A serine in an exposed loop is the most distinctive residue of this site, lying beside a helix that mixes hydrophobic and acidic side chains. The target is FIG002344, a HAD superfamily hydrolase from Nitratiruptor tergarcus, possibly just one domain of it, and the binder is an antibody Fv. Every structure and outcome here is a computed prediction, and none comes from an assay.

Target sequence: MTEIEEIASAHSGVKQAYAINAGREVRVIVNATLINDDEAILMAREIAKEIEERVQYPGEVKVNVIRESRAIVFAK

Starting design: VH: QVQLVQSGAEVKKPGASVKVSCKASGYDFIYSIPHWVRQAPGQGLEWIGKISPFSNKTHFNQKFEDRATLTVDRSTSTVYMELSSLRSEDTAVYYCAKARFLNLHYWGQGTTVTVSS VL: DIQMTQSPSSLSASVGDRVTITCRTSGNIENGVAWYQQKPGKAPKLLIYNANKLQDAVPSRFSGSGSGTDYTLTISSLQPEDFATYYCQHASYYSSTFGGGTKVEIK

Folding the sequences together gives this model.
């Protein structure tokens, strides 16, 4: 797991975090029942700030927080 | 270094109100959500509520919703919890805590509120 | 609201013992569980978040597990400094609930 993924995953409420585009974007999946829109904004800002502070020569890194909700039914 | 410093102990009579302060330092106050939790002597932890300094939105444990008030002062990085219509069962240590989203990472030292006739 | 049923309410164990504390929830909480340690006269200390992630500077003998409605805190080899009361917590954006606590006493 990359340092960017580790930073994102250390936040409470994160279900999954993964880096894409050669580490220039981190996608952060959170459960929509636990984290609302306002909190997702704050989480994205906090992750970005922590990346800026801890990762040498990061360039631009996009932090994309996605609130996930699932509806599952079975066809019979 | 994150620090939460609470106001001193209070002794109150039944029916009065108490207002406890919690001054934050060492982080950007507007982007973190303070919570309040209490603990009666010999008892477990009981969540009271939280307030966003960013939006001023509040959420409360239903038990306290009609008696508790949470406010923030962004200029002093301070959150306040006021509990009205005090009863003897409100005797407790009251903690403020800084969430890292869902979990309460940093805690104040606690404020003892004693309600006695 | 989610109800948190923590068990046992107390236990006695010897140094070196494996200790297990459980928390059952009234609905699926998607691993939104934290565990706290509290010593007398002190504020609680976060040990575990997201059900199984260890907070920084917490000894590795502490671990969390579980999913859905059943969650567990384990102390693999109890140390003298581990006697305390332990609490589970579920939080969402609108509420938070603590379990009733488990007092761990050294025999």
């Amino acid at each position: 797991m990359t340092e960017i993924e580790e930073i994102a995953s250390a936040h409470s409420g994160v279900k999954q975090a993964y880096a894409i585009n050669a580490g220039r974007e981190v996608r952060v999946i959170v459960n929509a029942t636990l984290i609302n829109d306002d909190e997702a904004i704050l989480m994205a800002r906090e992750i970005a700030k922590e990346i800026e502070e801890r990762v040498q020569y990061p360039g631009e890194v996009k932090v994309n927080v996605i609130r996930e909700s699932r509806a599952i039914v079975f066809a019979k | 270094q994150v620090q939460l410093v609470q106001s001193g102990a209070e002794v109150k009579k039944p029916g009065a109100s108490v207002k406890v302060s919690c001054k934050a330092s060492g982080y950007d106050f507007i982007y973190s959500i303070p919570h309040w939790v209490r603990q009666a002597p010999g008892q477990g932890l009981e969540w009271i509520g939280k307030i966003s300094p960013f939006s001023n939105k509040t959420h409360f444990n239903q038990k306290f919703e009609d008696r508790a008030t949470l406010t923030v002062d962004r200029s002093t990085s301070t959150v306040y919890m006021e509990l009205s219509s005090l009863r003897s069962e409100d005797t407790a240590v009251y903690y403020c805590a800084k969430a890292r989203f869902l979990n309460l990472h940093y805690w104040g030292q606690g404020t003892t509120v004693t309600v006695s006739s | 609201d989610i109800q948190m049923t923590q068990s046992p309410s107390s236990l006695s164990a010897s140094v070196g013992d494996r200790v297990t504390i459980t928390c059952r929830t009234s609905g699926n909480i998607e691993n939104g569980v934290a565990w706290y340690q509290q010593k007398p006269g002190k504020a609680p200390k976060l040990l575990i978040y997201n059900a199984n992630k260890l907070q920084d500077a917490v000894p590795s003998r502490f671990s969390g597990s579980g999913s859905g409605t059943d969650y567990t805190l384990t102390i693999s080899s109890l140390q003298p400094e581990d006697f305390a009361t332990y609490y589970c917590q579920h939080a969402s954006y609108y509420s938070s609930t603590f379990g009733g606590g488990t007092k761990v006493e050294i025999k």

Numbering is sequential along each chain. Binder residues are marked heavy or light, and unmarked residues are the target's. At the start, heavy L102 and heavy N103 hydrogen-bond to that serine, S12. Heavy Y31, heavy I33 and heavy F101 gather around L42 on the helix, while light Y93 follows the loop from T33 to N36. Each trial alters the template, meaning the best design so far.

## Trial 1

Due to heavy I33E and heavy R100N, the predicted interaction is undermined. In the template, heavy I33 rests against E39 and L42, while heavy R100 hydrogen-bonds to H11 and forms a salt bridge with E50. The variant has no reliable pose. An acid beside E39 and a lost positive charge could each be costly.

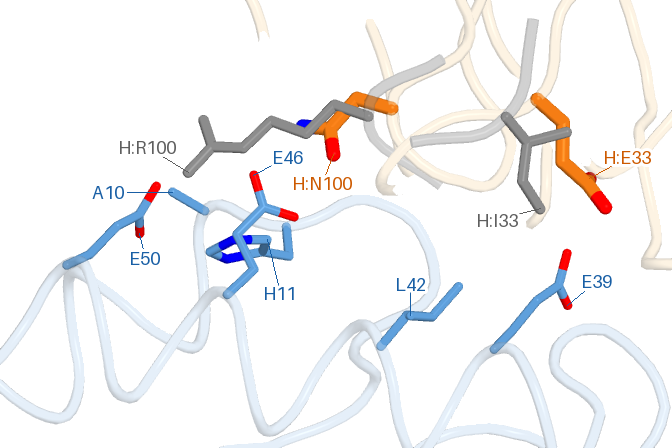
Heavy R100N and heavy I33E near H11, E39, L42 and E50, with old side chains gray, new ones orange and target residues blue. These views use one predicted model apiece and draw its polar contacts as dashes; only those that persist from model to model count as bonds in the text.

## Trial 2

For this binder, heavy K50Y with heavy L102H is predicted to hinder binding. Heavy K50 pairs with E39, and heavy L102 nestles against S12, L34 and I35. The variant cannot be placed with confidence, but it gives up both a complementary charge and an aliphatic side chain in fairly greasy surroundings.

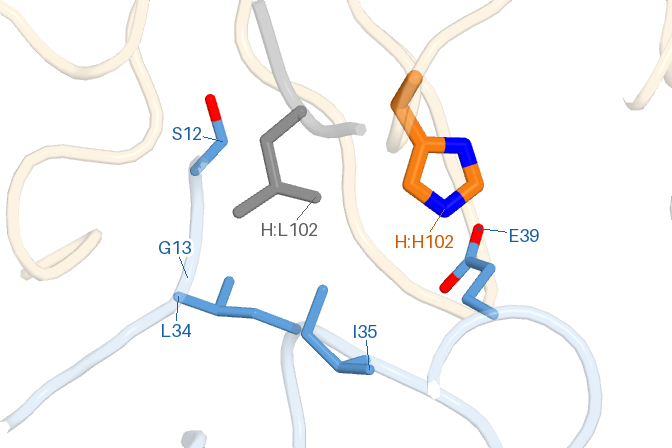
Heavy L102H with S12, G13, L34, I35 and E39.

## Trial 3

The predicted effect of heavy F54M and heavy L102I is that binding gets weaker. Heavy F54 only grazes L42, whereas heavy L102 is central. Isoleucine branches nearer the backbone than leucine and might fit differently, but with two substitutions and an uncertain pose, the cause stays open.

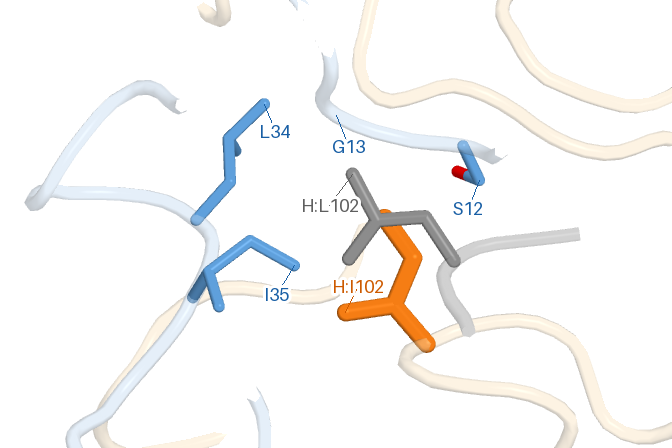
Heavy L102I with S12, G13, L34 and I35.

## Trial 4

With heavy S52T, predicted binding comes out much stronger than for the template. The serine has no consistent contact, and the threonine just brushes L42. Elsewhere, heavy K57 reaches D38 and light Y93 gains a backbone hydrogen bond with T33, while light S92 and light Y93 ease off L34. The added methyl may settle its loop, though its own contact hardly explains so large a gain. This design becomes the template.

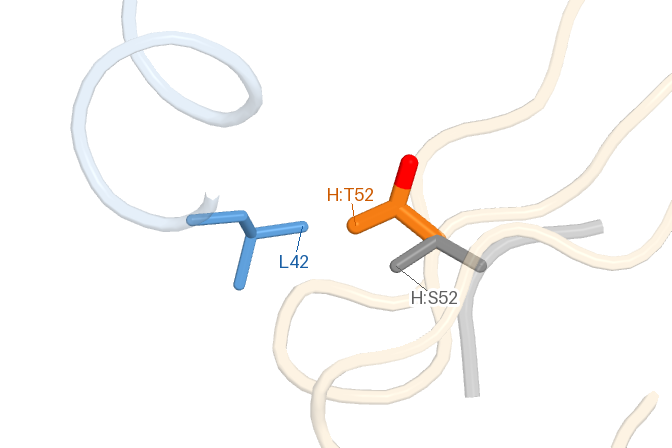
Heavy S52T beside L42.

## Trial 5

Due to light N50L, the modelled interaction is severely undermined, and no dependable pose emerges. The asparagine lies against S12 and hydrogen-bonds to the backbone of G13. Leucine is similar in size but cannot make that bond, so this lone substitution suggests that the exposed loop backbone needs a polar partner.

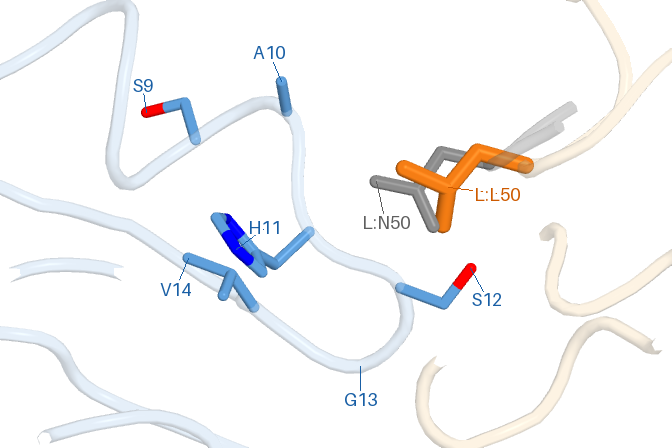
Light N50L beside the target stretch from S9 to V14.

## Trial 6

For this binder, heavy S32K with heavy L102M is expected to hinder binding. The lysine turns a marginal contact with L42 into a salt bridge with E46. The methionine keeps S12 and L34 but loses G13, I35 and the backbone hydrogen bond to S12, and heavy R100 loses its own bond to S12. The new charge pair apparently fails to repay the looser hold on the loop.

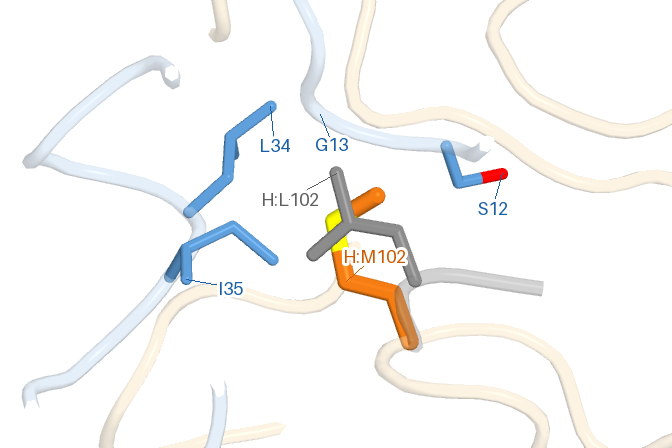
Heavy L102M with S12, G13, L34 and I35.

## Trial 7

The computed effect of heavy F101K is that binding gets neither stronger nor weaker. The phenylalanine spans H11, E39, L42 and M43. The lysine instead lies along A10 and H11, with backbone-mediated hydrogen bonds to S12 and E46, while heavy Y31 and heavy F54 leave L42. Polar contacts seem to make up for lost hydrophobic ones. The template keeps its phenylalanine.

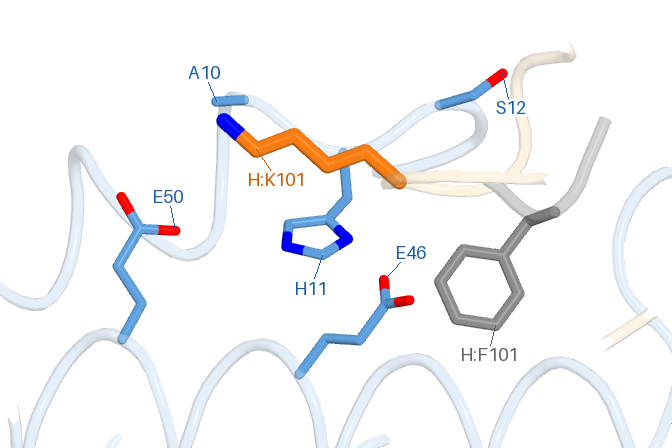
Heavy F101K with A10, H11, S12, E46 and E50, the old binder laid onto the new pose.

## Trial 8

With heavy Y31A and heavy F101V, predicted binding comes out weaker than for the template. Alanine scarcely reaches L42 and R45, which the tyrosine covers, and valine retains E39 and M43 but loses H11 and L42. Heavy R100 and heavy L102 also lose their backbone bonds to S12. Shrinking both side chains probably leaves the helix poorly covered, despite new light-chain contacts with L34.

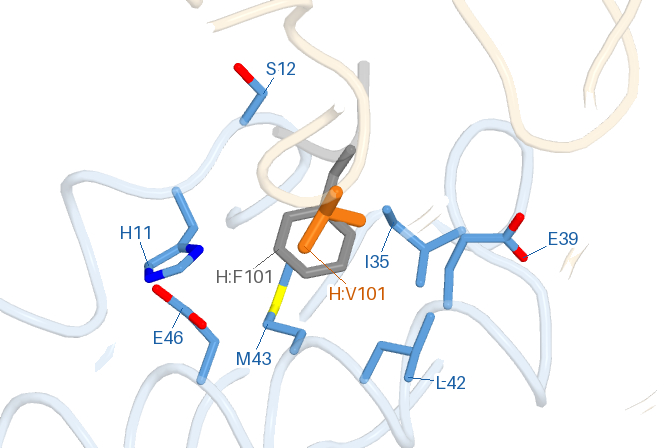
Heavy F101V with H11, S12, E39, L42 and M43.

## Trial 9

Due to light Y93H, the predicted interaction is essentially undisturbed. Histidine preserves the backbone-to-backbone hydrogen bonds with T33 and L34 and the contacts with T33, I35 and N36. It adds contact with L34 and a backbone bond to N36. Holding the main chain in place may matter more than the choice of ring. The template is unchanged.

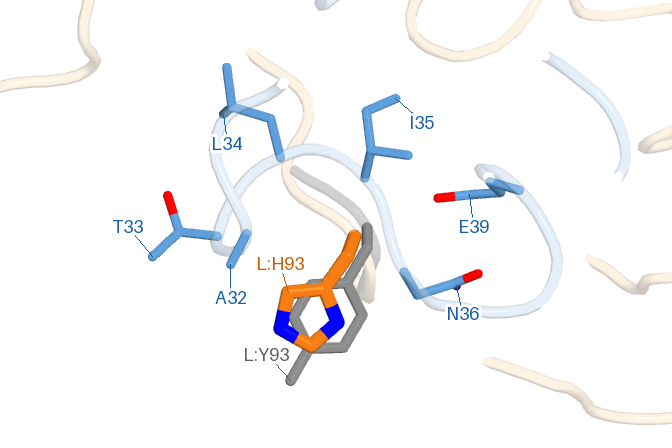
Light Y93H with T33, L34, I35 and N36.

## Trial 10

For this binder, heavy I33D with light S92T is predicted to hinder binding greatly, and the pose is unresolved. Light S92 only skims T33 and L34. The aspartate is the likelier culprit because, like the glutamate in trial 1, it replaces a hydrophobic neighbor of E39 and L42 with a negative charge. Neither acid is tested alone, however.

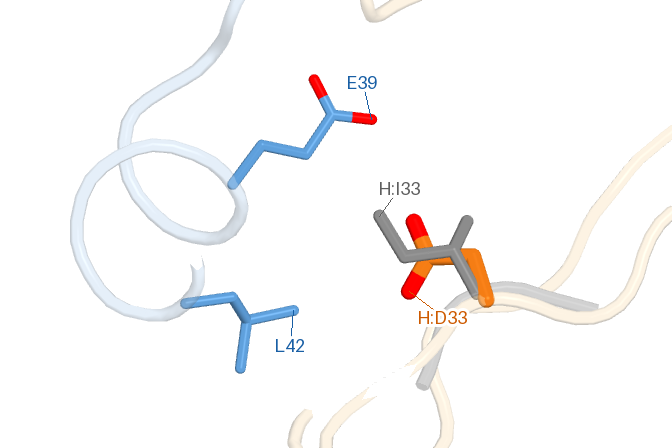
Heavy I33D with E39 and L42, the variant laid onto the earlier design's pose.

## Trial 11

The predicted effect of heavy Y31R and heavy R100N is that binding gets weaker. The new arginine pairs with E46 but comes close to the positive K49 and abandons the tyrosine's contacts with L42 and R45. The asparagine keeps the backbone bond to S12 while losing H11 and the salt bridges with E46 and E50. Heavy D28 also parts from R45, so charge matching appears poorer overall.

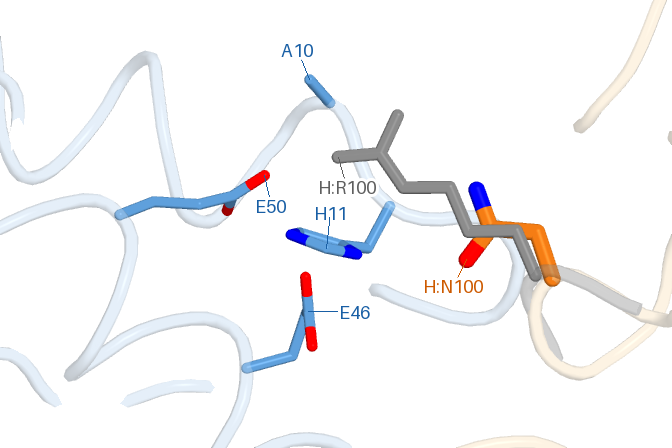
Heavy R100N with A10, H11, E46 and E50.

## Trial 12

With heavy I33L and heavy L102R, computed binding comes out far weaker than for the template. The leucine keeps L42 but loses E39. The arginine reaches E39 and hydrogen-bonds to the backbone of L34, yet forfeits the snug fit against S12, G13, L34 and I35 and the backbone bond to S12. As in trial 6, a new salt bridge seems a poor exchange for that hold.

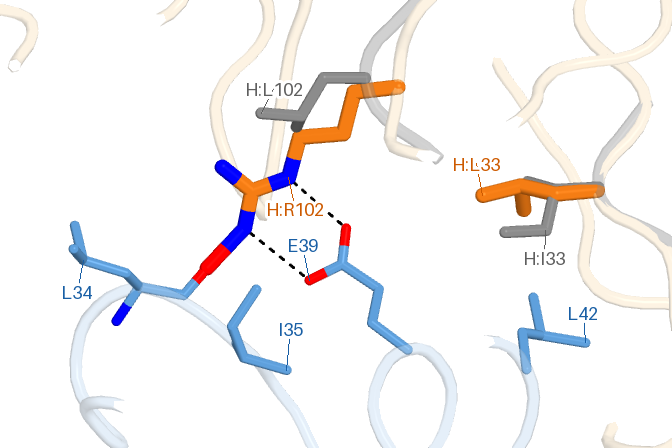
Heavy L102R and heavy I33L with L34, I35, E39 and L42, the old binder laid onto the new pose.

## Trial 13

Due to heavy Y31R and light Y93L, the modelled interaction is undermined. The arginine again finds E46 but loses L42 and sits near the like charges of R45 and K49. The leucine still touches T33 through N36, but lacks the backbone pairing with T33 and L34 that tyrosine and histidine both maintain. Either change could account for the decline.

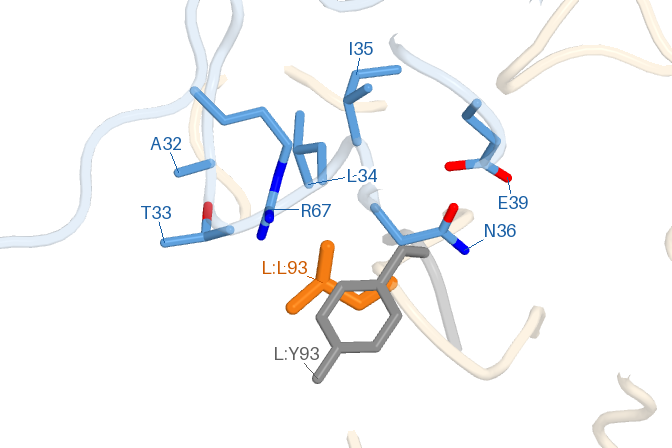
Light Y93L with T33, L34, I35 and N36.

## Trial 14

For this binder, heavy D28E with heavy L102T is predicted to be binding-neutral. The longer acid keeps R45 and also reaches K49. Threonine gives up G13 and I35 but retains L34 and the backbone bond to S12, adding a side-chain bond to that serine. Preserving the hold on S12 may be why this pair is tolerated, although the glutamate could mask a cost. Neither is carried forward.

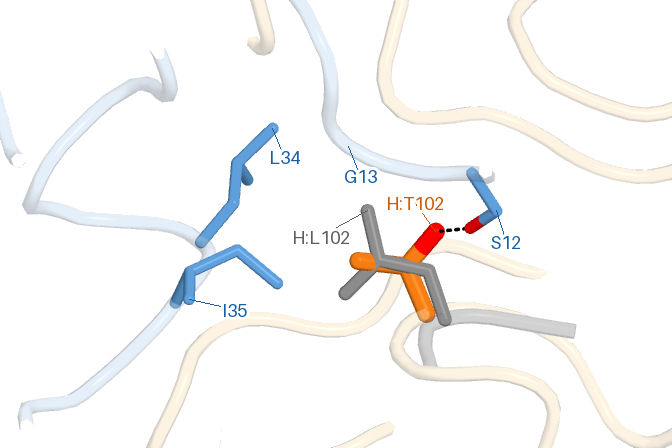
Heavy L102T with S12, G13, L34 and I35.

## Trial 15

The expected effect of heavy N103P is that binding gets weaker. Proline touches S12 but cannot replace the asparagine's hydrogen bond to it. Heavy R100 and heavy L102 lose their backbone bonds to S12 as well, suggesting that the rigid ring distorts the neighboring main chain.

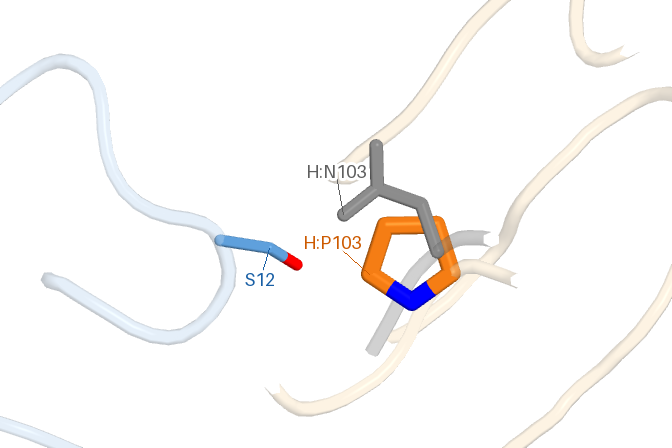
Heavy N103P beside S12.

## Trial 16

With light E30D and light G32D, predicted binding comes out stronger than for the template. Shortening light E30 removes its hydrogen bond to the target's N31, while light D32 meets L34 where glycine has no lasting contact. Attraction to nearby K15 may contribute, though no salt bridge with it shows up in this comparison. Both substitutions enter the template.

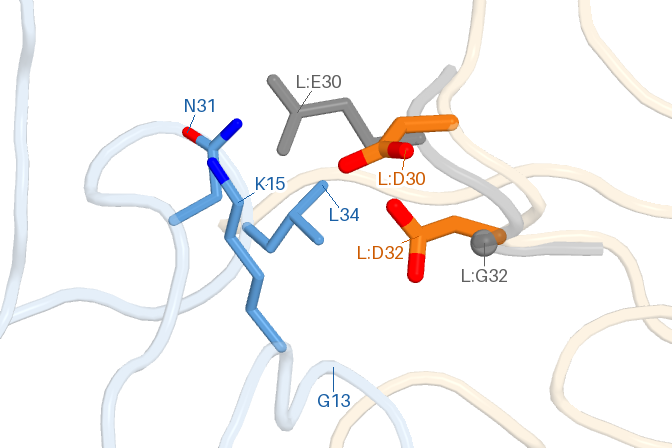
Light E30D and light G32D with the target's G13, K15, N31 and L34.

## Trial 17

Due to light S92Y and light S96W, the predicted interaction is reinforced. The tyrosine lies against T33 and L34, which the serine hardly reaches. Light position 96 makes no persistent target contact before or after, so any contribution is probably indirect. Heavy R100 lets go of H11 and E50, suggesting that those contacts are dispensable here. Both substitutions are carried forward.

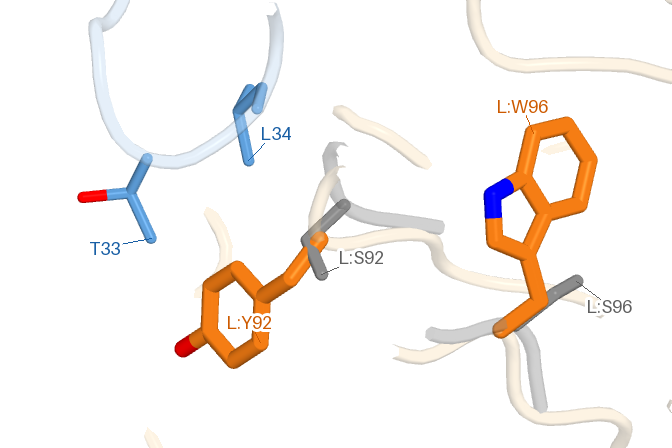
Light S92Y and light S96W with T33 and L34.

## Trial 18

For this binder, heavy N56G with light A91G is computed to be binding-neutral. Heavy position 56 stays clear of the target, and light position 91 remains at the fringe of L34. Light D32 loses the salt bridge it has with K15 in the template, and light Y93 loses its backbone bond with L34, but the contacts do not explain why this costs so little. The template stays.

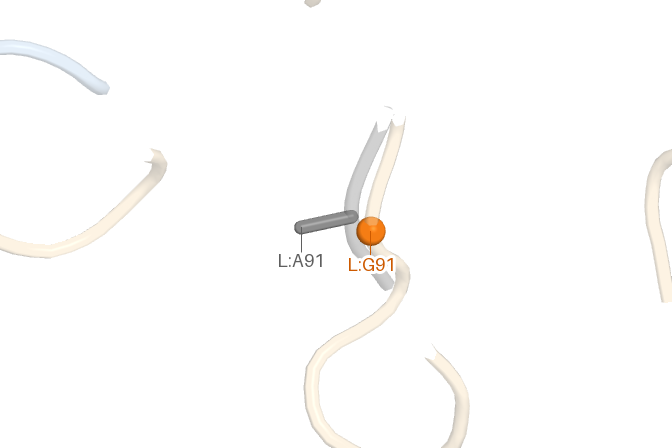
Light A91G, with no target residue close enough to be drawn.

## What the target wants

The best design comes from trial 17 and is predicted to bind far better than the start, with a confidently modelled interface. It carries heavy S52T and light E30D, G32D, S92Y and S96W.

Final design: VH: QVQLVQSGAEVKKPGASVKVSCKASGYDFIYSIPHWVRQAPGQGLEWIGKITPFSNKTHFNQKFEDRATLTVDRSTSTVYMELSSLRSEDTAVYYCAKARFLNLHYWGQGTTVTVSS VL: DIQMTQSPSSLSASVGDRVTITCRTSGNIDNDVAWYQQKPGKAPKLLIYNANKLQDAVPSRFSGSGSGTDYTLTISSLQPEDFATYYCQHAYYYSWTFGGGTKVEIK

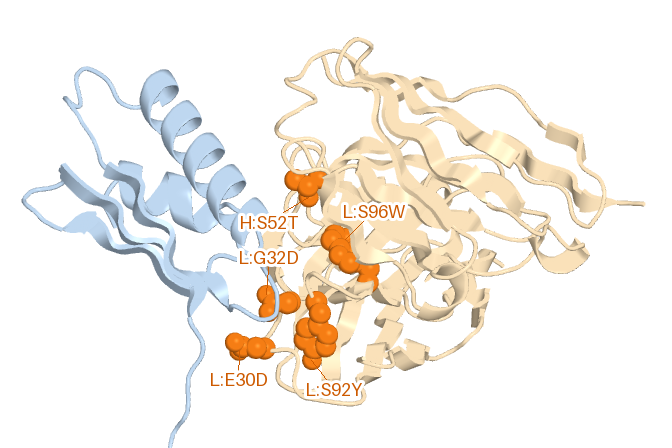
The whole final complex, with the target pale blue, the binder pale orange and side chains that differ from the start as orange spheres.

The predictions favor hydrogen bonding around S12, through the backbones of heavy R100 and heavy L102 and through heavy N103, with a polar asparagine at light 50. Leucine at heavy 102 bridges this loop to L34 and I35, and threonine is tolerated in one pairing. Along T33 to N36, they favor a ring at light 93 that preserves the backbone pairing, and tyrosine at light 92 together with tryptophan at light 96.

On the helix, they favor hydrophobic cover for L42 from heavy Y31, heavy I33 and heavy F101, although lysine can substitute at the last of these. Threonine at heavy 52 gives the clearest single gain. Complementary charges surround this core: heavy K50 with E39, heavy K57 with D38, heavy D28 with R45, and light D30 and light D32 with K15.

The predictions argue against leucine at light 50 and proline at heavy 103. Less certainly, since the evidence comes from paired substitutions, they discourage acids at heavy 33, arginine at heavy 31, shrinking both aromatics on the helix, and gaining a salt bridge at the expense of the hold on S12.